The target is SycE, a type III secretion chaperone from Criblamydiaceae, possibly represented here by a single domain: MNAQQDIKKIFHDLMTQKQGQVFLCSKDMTLRVFDDGSKLSMSCPVYFGSNYLPASVRDAIKKNPPFGSQFSLKTYFIVDEEHYRIFLNYIGSTEELTNMKFFRLMKEFEFMVEEWRIFLDEHDKQDLIYIWKNR

The starting binder is a nanobody, numbered sequentially along its chain rather than by an antibody scheme: QVQLQESGGGLVQAGGSLRLSCAASGSSFSPAAMGWYRQAPGKEREQVAGIYFDGRTKYADSVKGRFTISRDNDTVYLQMNSLKPEDTAVYYCAASLVVFINAPEEYSYWGQGTQVTVSS

Predicted complex (target, then binder):
Amino acid sequence: MNAQQDIKKIFHDLMTQKQGQVFLCSKDMTLRVFDDGSKLSMSCPVYFGSNYLPASVRDAIKKNPPFGSQFSLKTYFIVDEEHYRIFLNYIGSTEELTNMKFFRLMKEFEFMVEEWRIFLDEHDKQDLIYIWKNR
Amino acid sequence: QVQLQESGGGLVQAGGSLRLSCAASGSSFSPAAMGWYRQAPGKEREQVAGIYFDGRTKYADSVKGRFTISRDNDTVYLQMNSLKPEDTAVYYCAASLVVFINAPEEYSYWGQGTQVTVSS
């Protein structure tokens, strides 16, 4: 069974619910349907701190994406300061959402997740270099 | 860059109504939170209302039951009914691309403000 067929099954199972949640372990992604089945959300962690969130990382997520606006999907961040995690999030309507549109949506979101992970990891490394040099 | 453009301010008699609107543009982000603040002459800026990405709303006690915040995509509205002279202020639109769990809202983007004047 290919990835598109797996996504079709996930979409079908989720869309039969007015309020539901699925965690995709292989993608580290939470999918939710809520608001009486009218809304779909996707959430993935993009940064894991060990015991704090660096200021450079916190500031980077307040700015426009460094990889441009070529991605059509509008996203936002949720910061969990208690567990030192940052999540990339998307919310959209389930109206007129087909299997093919859902597959494209997930792929675009996964791409954005990966780009943010790379960018924030690079920011984190720059902070470590700065701290080291100023010891 | 997120840019915020307010409209709908003006002069109104006490008991009247106004509707403010504010459009967010210039970003590939969708604002995670949007809101309205106001500042009267000689006073500190105060939050009037806020709305989150999931539709939850928040109001200052002084405006509950009279003001209604709503959101359509990246545009936020403030319906102001039963206006009082003490509602006279410059009203500012605010937006944030980030929500902090269990923490106060932090708004990074602000409009230039629109004057609301309520005559007695």

The site centers on a target strand running from Y76 to D80. The nanobody's CDR3 lies along it, making backbone hydrogen bonds with target F77 and V79, and also reaches K62 in a target helix. CDR1 meets the target loops around N64 and K74, while CDR2 rests against target Y76, I78 and I91.

None of these binders was made or tested, so all structures and binding effects are predictions. Each step is compared with the baseline, the best design up to that point.

## Step 1: S30Q

S30Q, in CDR1, is predicted to leave binding about the same. Glutamine keeps serine's backbone hydrogen bond with target T75 but gives up its contact with target K74, and binder S27 loses a hydrogen bond to target N64. The baseline keeps serine.

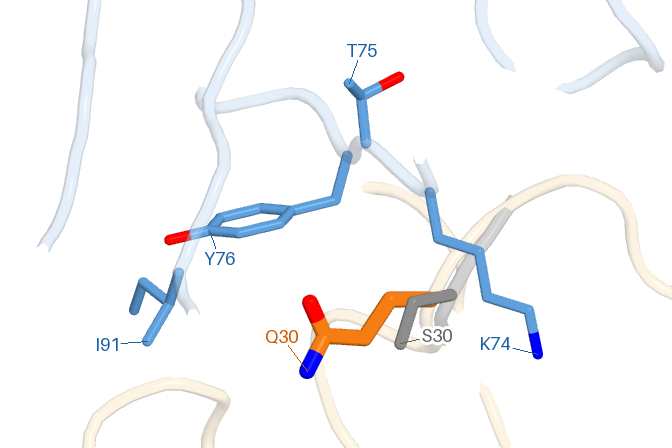
S30Q near target K74, T75, Y76 and I91, with the old side chain in gray, the new one in orange and target residues in blue. Only one of the repeated predictions is pictured each time, with dashes for its possible hydrogen bonds; the text follows the consensus of the predictions, so the two can differ.

## Step 2: L97A

Shortening a CDR3 side chain with L97A is predicted to strengthen binding. Both residues make the same backbone hydrogen bond with target F77, so leucine's bulk may simply have been in the way. CDR1 shifts too: S28 picks up target P65, while F29 leaves target P65 and W116, and S27 loses its bond to target N64. L97A joins the baseline.

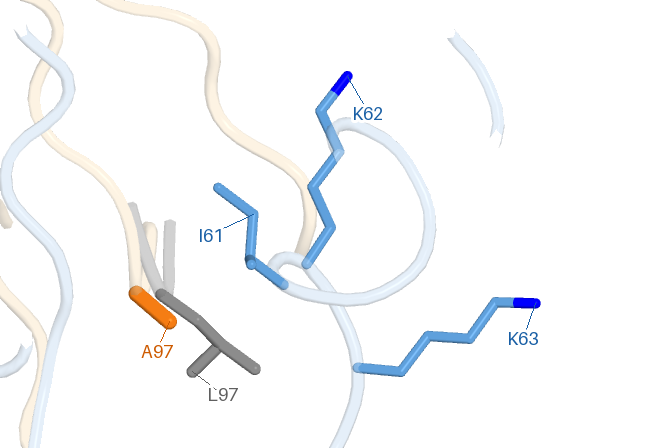
L97A beside target I61, K62 and K63.

## Step 3: S30Q with A97 in place

On the updated baseline, S30Q again has little predicted effect on binding. This time glutamine lies against target K74, T75 and Y76 and hydrogen-bonds to the backbone of target I91, but the backbone bond with T75 is gone. The exchange seems to come out even, and serine stays.

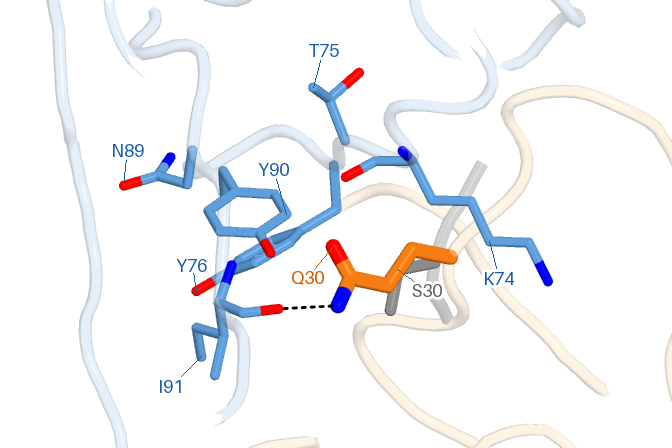
S30Q among target K74, T75, Y76, N89, Y90 and I91.

## Step 4: F100Q

F100Q, in CDR3, is predicted to weaken binding. Phenylalanine rests against target R58, V79 and E81, whereas the glutamine variant cannot be placed reliably on the target. Without a dependable structure the cause remains open. The replacement is dropped.

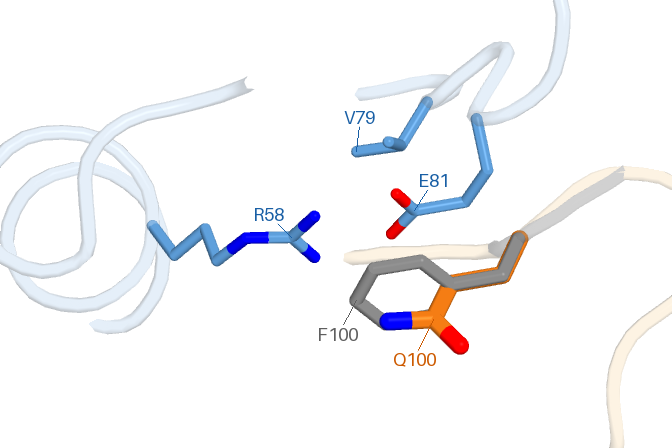
F100Q with target R58, V79 and E81.

## Step 5: A32G

Predicted binding hardly moves with A32G in CDR1. Alanine's methyl group sits against target Y76, which glycine only grazes, and binder S28 loses touch with target P65. These contacts appear dispensable, but removing them gains nothing, so alanine remains.

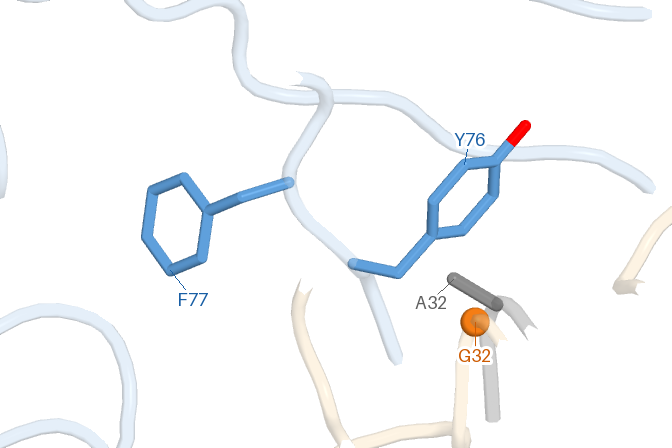
A32G next to target Y76 and F77.

## Step 6: S30R, F53S, N102G and E106I

Together, S30R, F53S, N102G and E106I are predicted to weaken binding sharply. In the baseline, S30 meets target K74 and T75, F53 covers target Y76, I78 and I91, and E106 forms a salt bridge with target K62. Binder N102 has no steady partner. The variant has no trustworthy placement; losing a hydrophobic ring and a charge pair could both matter, but no replacement can be singled out. None is kept.

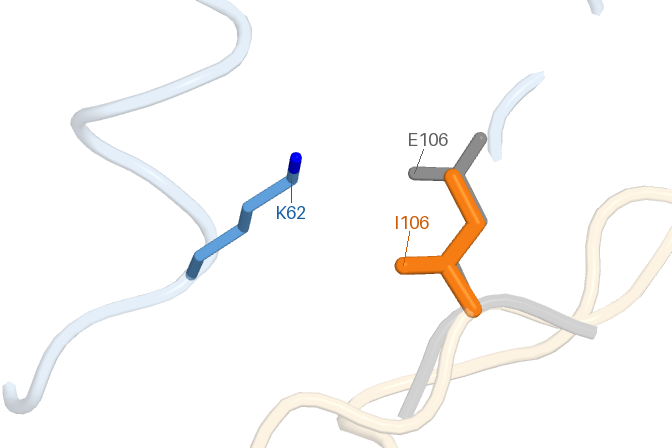
E106I near target K62, with the variant laid onto the earlier design's pose.

## Step 7: F100D

F100D leaves predicted binding roughly level. Aspartate still touches target V79 and E81, although it loses target R58 and puts a negative charge near that of E81. Binder I101 also loses side-chain contact with target V79, and E106 loses its salt bridge. The contacts do not explain why aspartate is tolerated when glutamine was not. The baseline keeps F100.

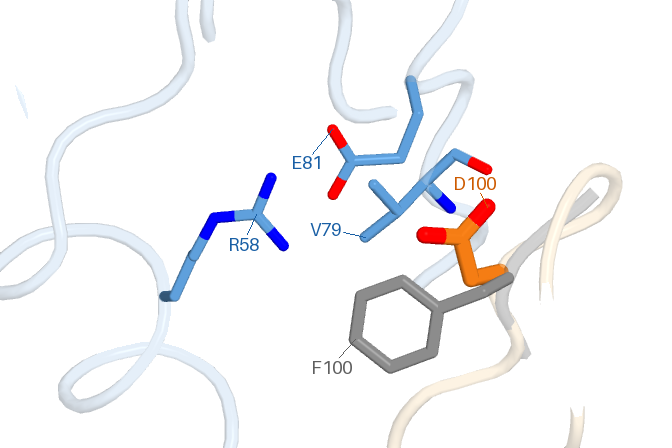
F100D with target R58, V79 and E81.

## Step 8: A97Y

A97Y, in CDR3, is predicted to weaken binding. Alanine hydrogen-bonds through its backbone with target F77, while the tyrosine variant's position on the target is uncertain. Since leucine also fared worse than alanine, limited room is a plausible reason. A97 stays.

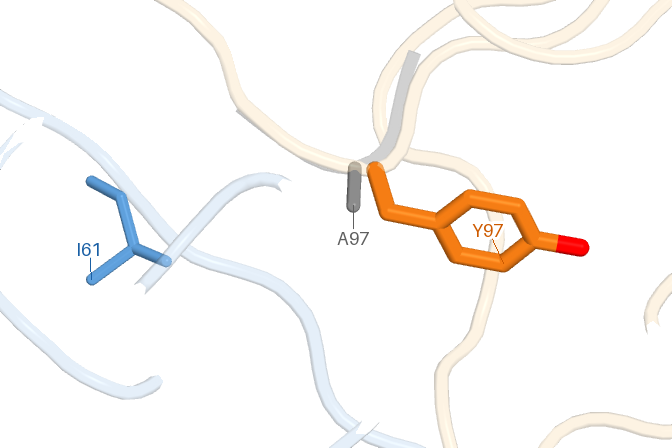
A97Y beside target I61.

## Step 9: F29Y, V98Y, F100Y and I101R

The combination of F29Y, V98Y, F100Y and I101R is expected to weaken binding. Binder F29 only brushes the target, but V98 nestles against target I61, K62, F77 and V79, F100 meets target R58, V79 and E81, and I101 lies along target I78 to D80. No reliable complex emerges for the variant. Larger, more polar side chains may disturb this close fit, though their effects cannot be separated. All are discarded.

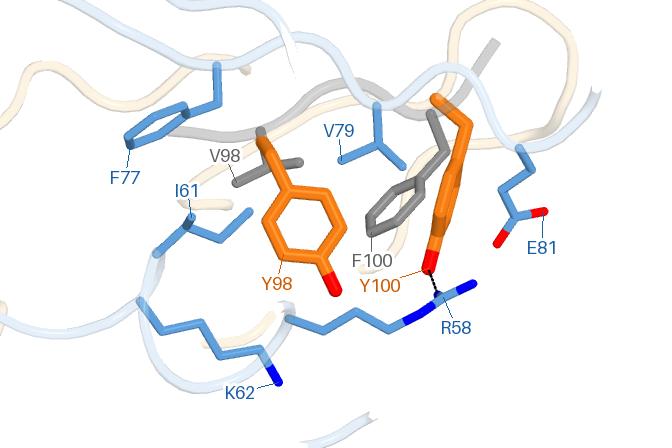
V98Y and F100Y among target R58, I61, K62, F77, V79 and E81.

## Step 10: S27A

In CDR1, S27A is predicted to strengthen binding substantially. Serine makes only glancing contact with target N64 and K74. With alanine, the backbone here hydrogen-bonds to K74, and binder S28 settles against N64. Removing the hydroxyl may let the loop seat itself better. S27A is carried forward.

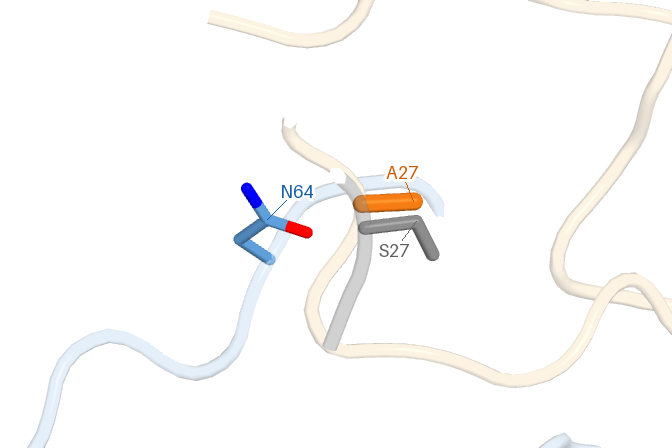
S27A near target N64.

## Step 11: S108N

S108N, late in CDR3, is predicted to weaken binding. Serine scarcely reaches target K62, while asparagine presses against it. That added contact does not account for the loss, but it shows that touching more of the target need not help. Serine is retained.

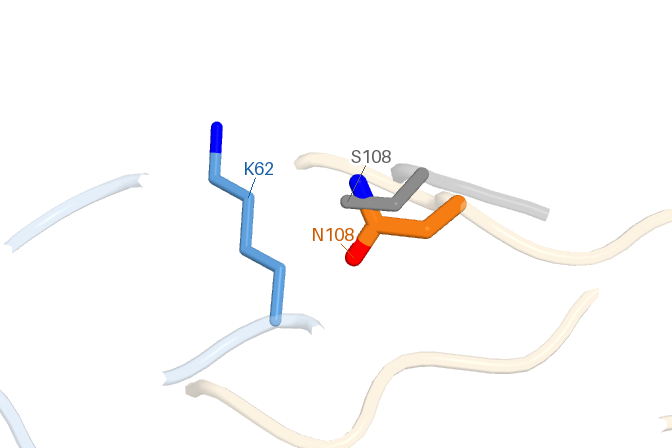
S108N beside target K62.

## Step 12: E106D

The CDR3 replacement E106D makes little difference to predicted binding. Aspartate is one carbon shorter than glutamate, yet it keeps the negative charge and the salt bridge with target K62. Either length seems to serve, and the baseline is unchanged.

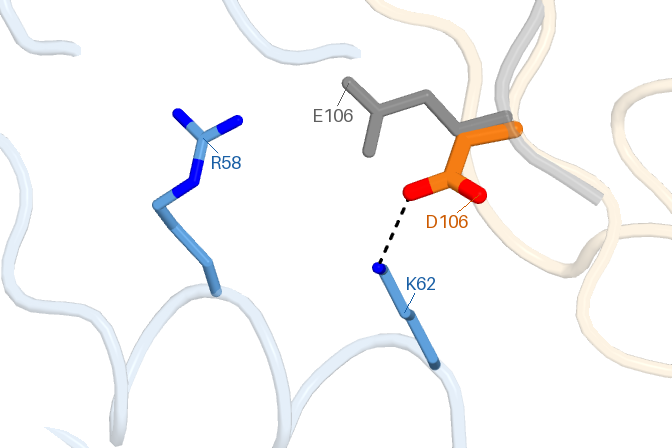
E106D with target R58 and K62.

## Step 13: A32L

A32L is predicted to weaken binding severely. Alanine fits against target Y76, but with leucine the complex cannot be modelled with confidence. Glycine was tolerated here, which suggests that space beside the target's ring is tight. The replacement is set aside.

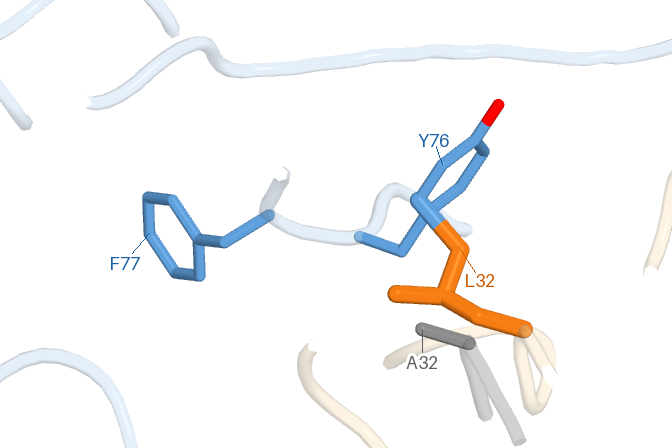
A32L next to target Y76 and F77.

## Step 14: G26F, S30L, A32R and S108V

Made at once, G26F, S30L, A32R and S108V are predicted to weaken binding greatly. Beforehand, G26 hydrogen-bonds through its backbone to target N64, S30 meets target K74 and T75, A32 touches target Y76, and S108 skims target K62. The variant finds no dependable arrangement. Arginine at binder position 32 is a suspect, given the leucine result, but it is not tested alone. The baseline stands.

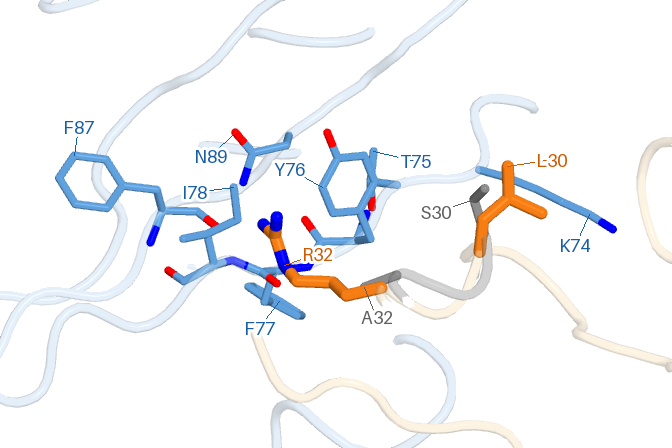
A32R and S30L near target K74 to I78, F87 and N89, with the variant laid onto the earlier design's pose.

## Step 15: A97F

With A97F, binding is predicted to weaken by a wide margin. Phenylalanine keeps the backbone bond with target F77 but loses the contact alanine now makes with target K62. Binder F29 gains target K63 and P65, while A27 loses its bond to target K74. The ring may be displacing CDR1, consistent with all the larger residues tried here trailing alanine. A97 is kept.

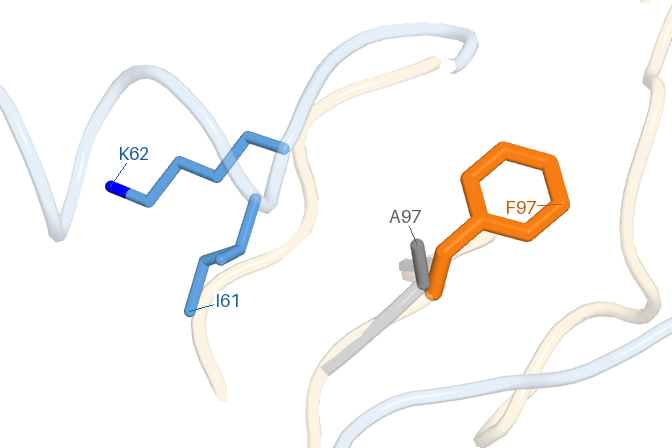
A97F beside target I61 and K62.

## Step 16: S30Q, A32G, F53L and A103R

As a group, S30Q, A32G, F53L and A103R are predicted to strengthen binding substantially. Q30 keeps serine's contacts with target K74 and T75, reaches target Y76, and hydrogen-bonds to the backbone of target I91. G32 eases away from Y76. L53 holds on to Y76 and I91 but gives up target I78. In CDR3, where A103 had no steady partner, arginine forms a salt bridge with target E81.

Elsewhere, binder D54, V99 and N102 gain contacts with target F34, Y76 and E82 respectively, while binder V98 loses target F77 and binder F100 loses target R58. The new charge pair is an appealing explanation, since S30Q and A32G were each neutral on earlier baselines. However, neither A103R nor F53L is tested alone, so the credit belongs to the group. All four enter the baseline.

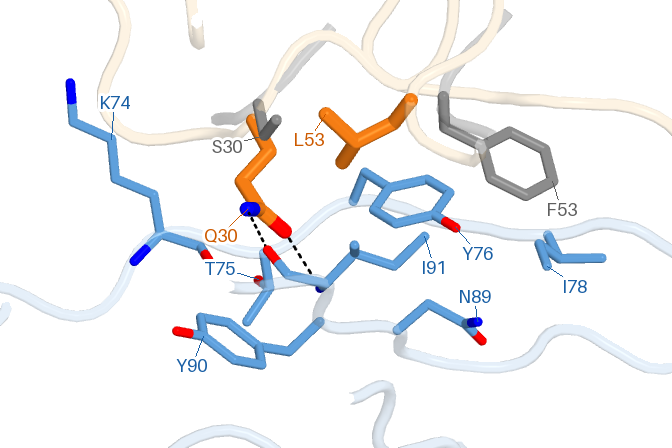
S30Q and F53L among target K74, T75, Y76, I78, N89, Y90 and I91.

## Step 17: D54H

D54H, in CDR2, is predicted to weaken binding sharply. Aspartate lies against target F34, whereas the histidine variant has no reliable placement. Either the added bulk or the lost negative charge could be responsible. D54 stays.

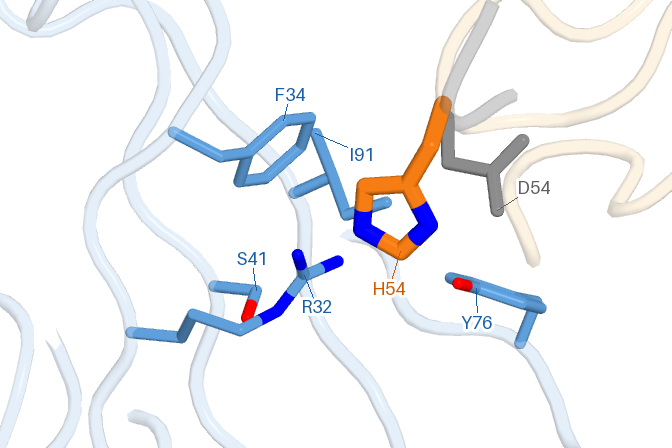
D54H near target R32, F34, S41, Y76 and I91, with the variant laid onto the earlier design's pose.

## The resulting design

The best design overall comes from step 16 and carries S27A, S30Q, A32G, F53L, L97A and A103R. Its interface is modelled with confidence, and it is predicted to bind much more strongly than the starting nanobody.

Its sequence is: QVQLQESGGGLVQAGGSLRLSCAASGASFQPGAMGWYRQAPGKEREQVAGIYLDGRTKYADSVKGRFTISRDNDTVYLQMNSLKPEDTAVYYCAASAVVFINRPEEYSYWGQGTQVTVSS

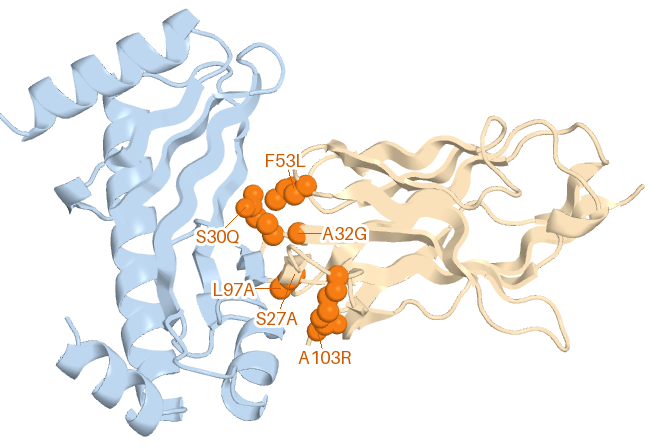
The final complex, with the target in pale blue, the binder in pale orange and side chains that differ from the start as orange spheres.

## What this target wants

The predictions favor a CDR3 that pairs with the target strand, with the backbones of binder residues 97, 99 and 101 bonded to target F77 and V79. Hydrophobic V98, V99 and I101 line this stretch, although none was varied alone. Binder position 100 is less clear, accepting phenylalanine or aspartate but faring worse with glutamine.

Small side chains are favored at the apparently tight spots: alanine at binder positions 27 and 97, and alanine or glycine at 32. Around this core, the best model has binder Q30 reaching the backbone of target I91, hydrophobic L53 against target Y76 and I91, and positive R103 paired with target E81, a set supported only in combination. Framework D74 of the binder also retains a salt bridge with target K74.

The predictions argue against bulk at binder positions 32 and 97, histidine in place of D54, and asparagine in place of S108. On this surface, they tend to reward giving the backbone room to settle more than simply adding contacts.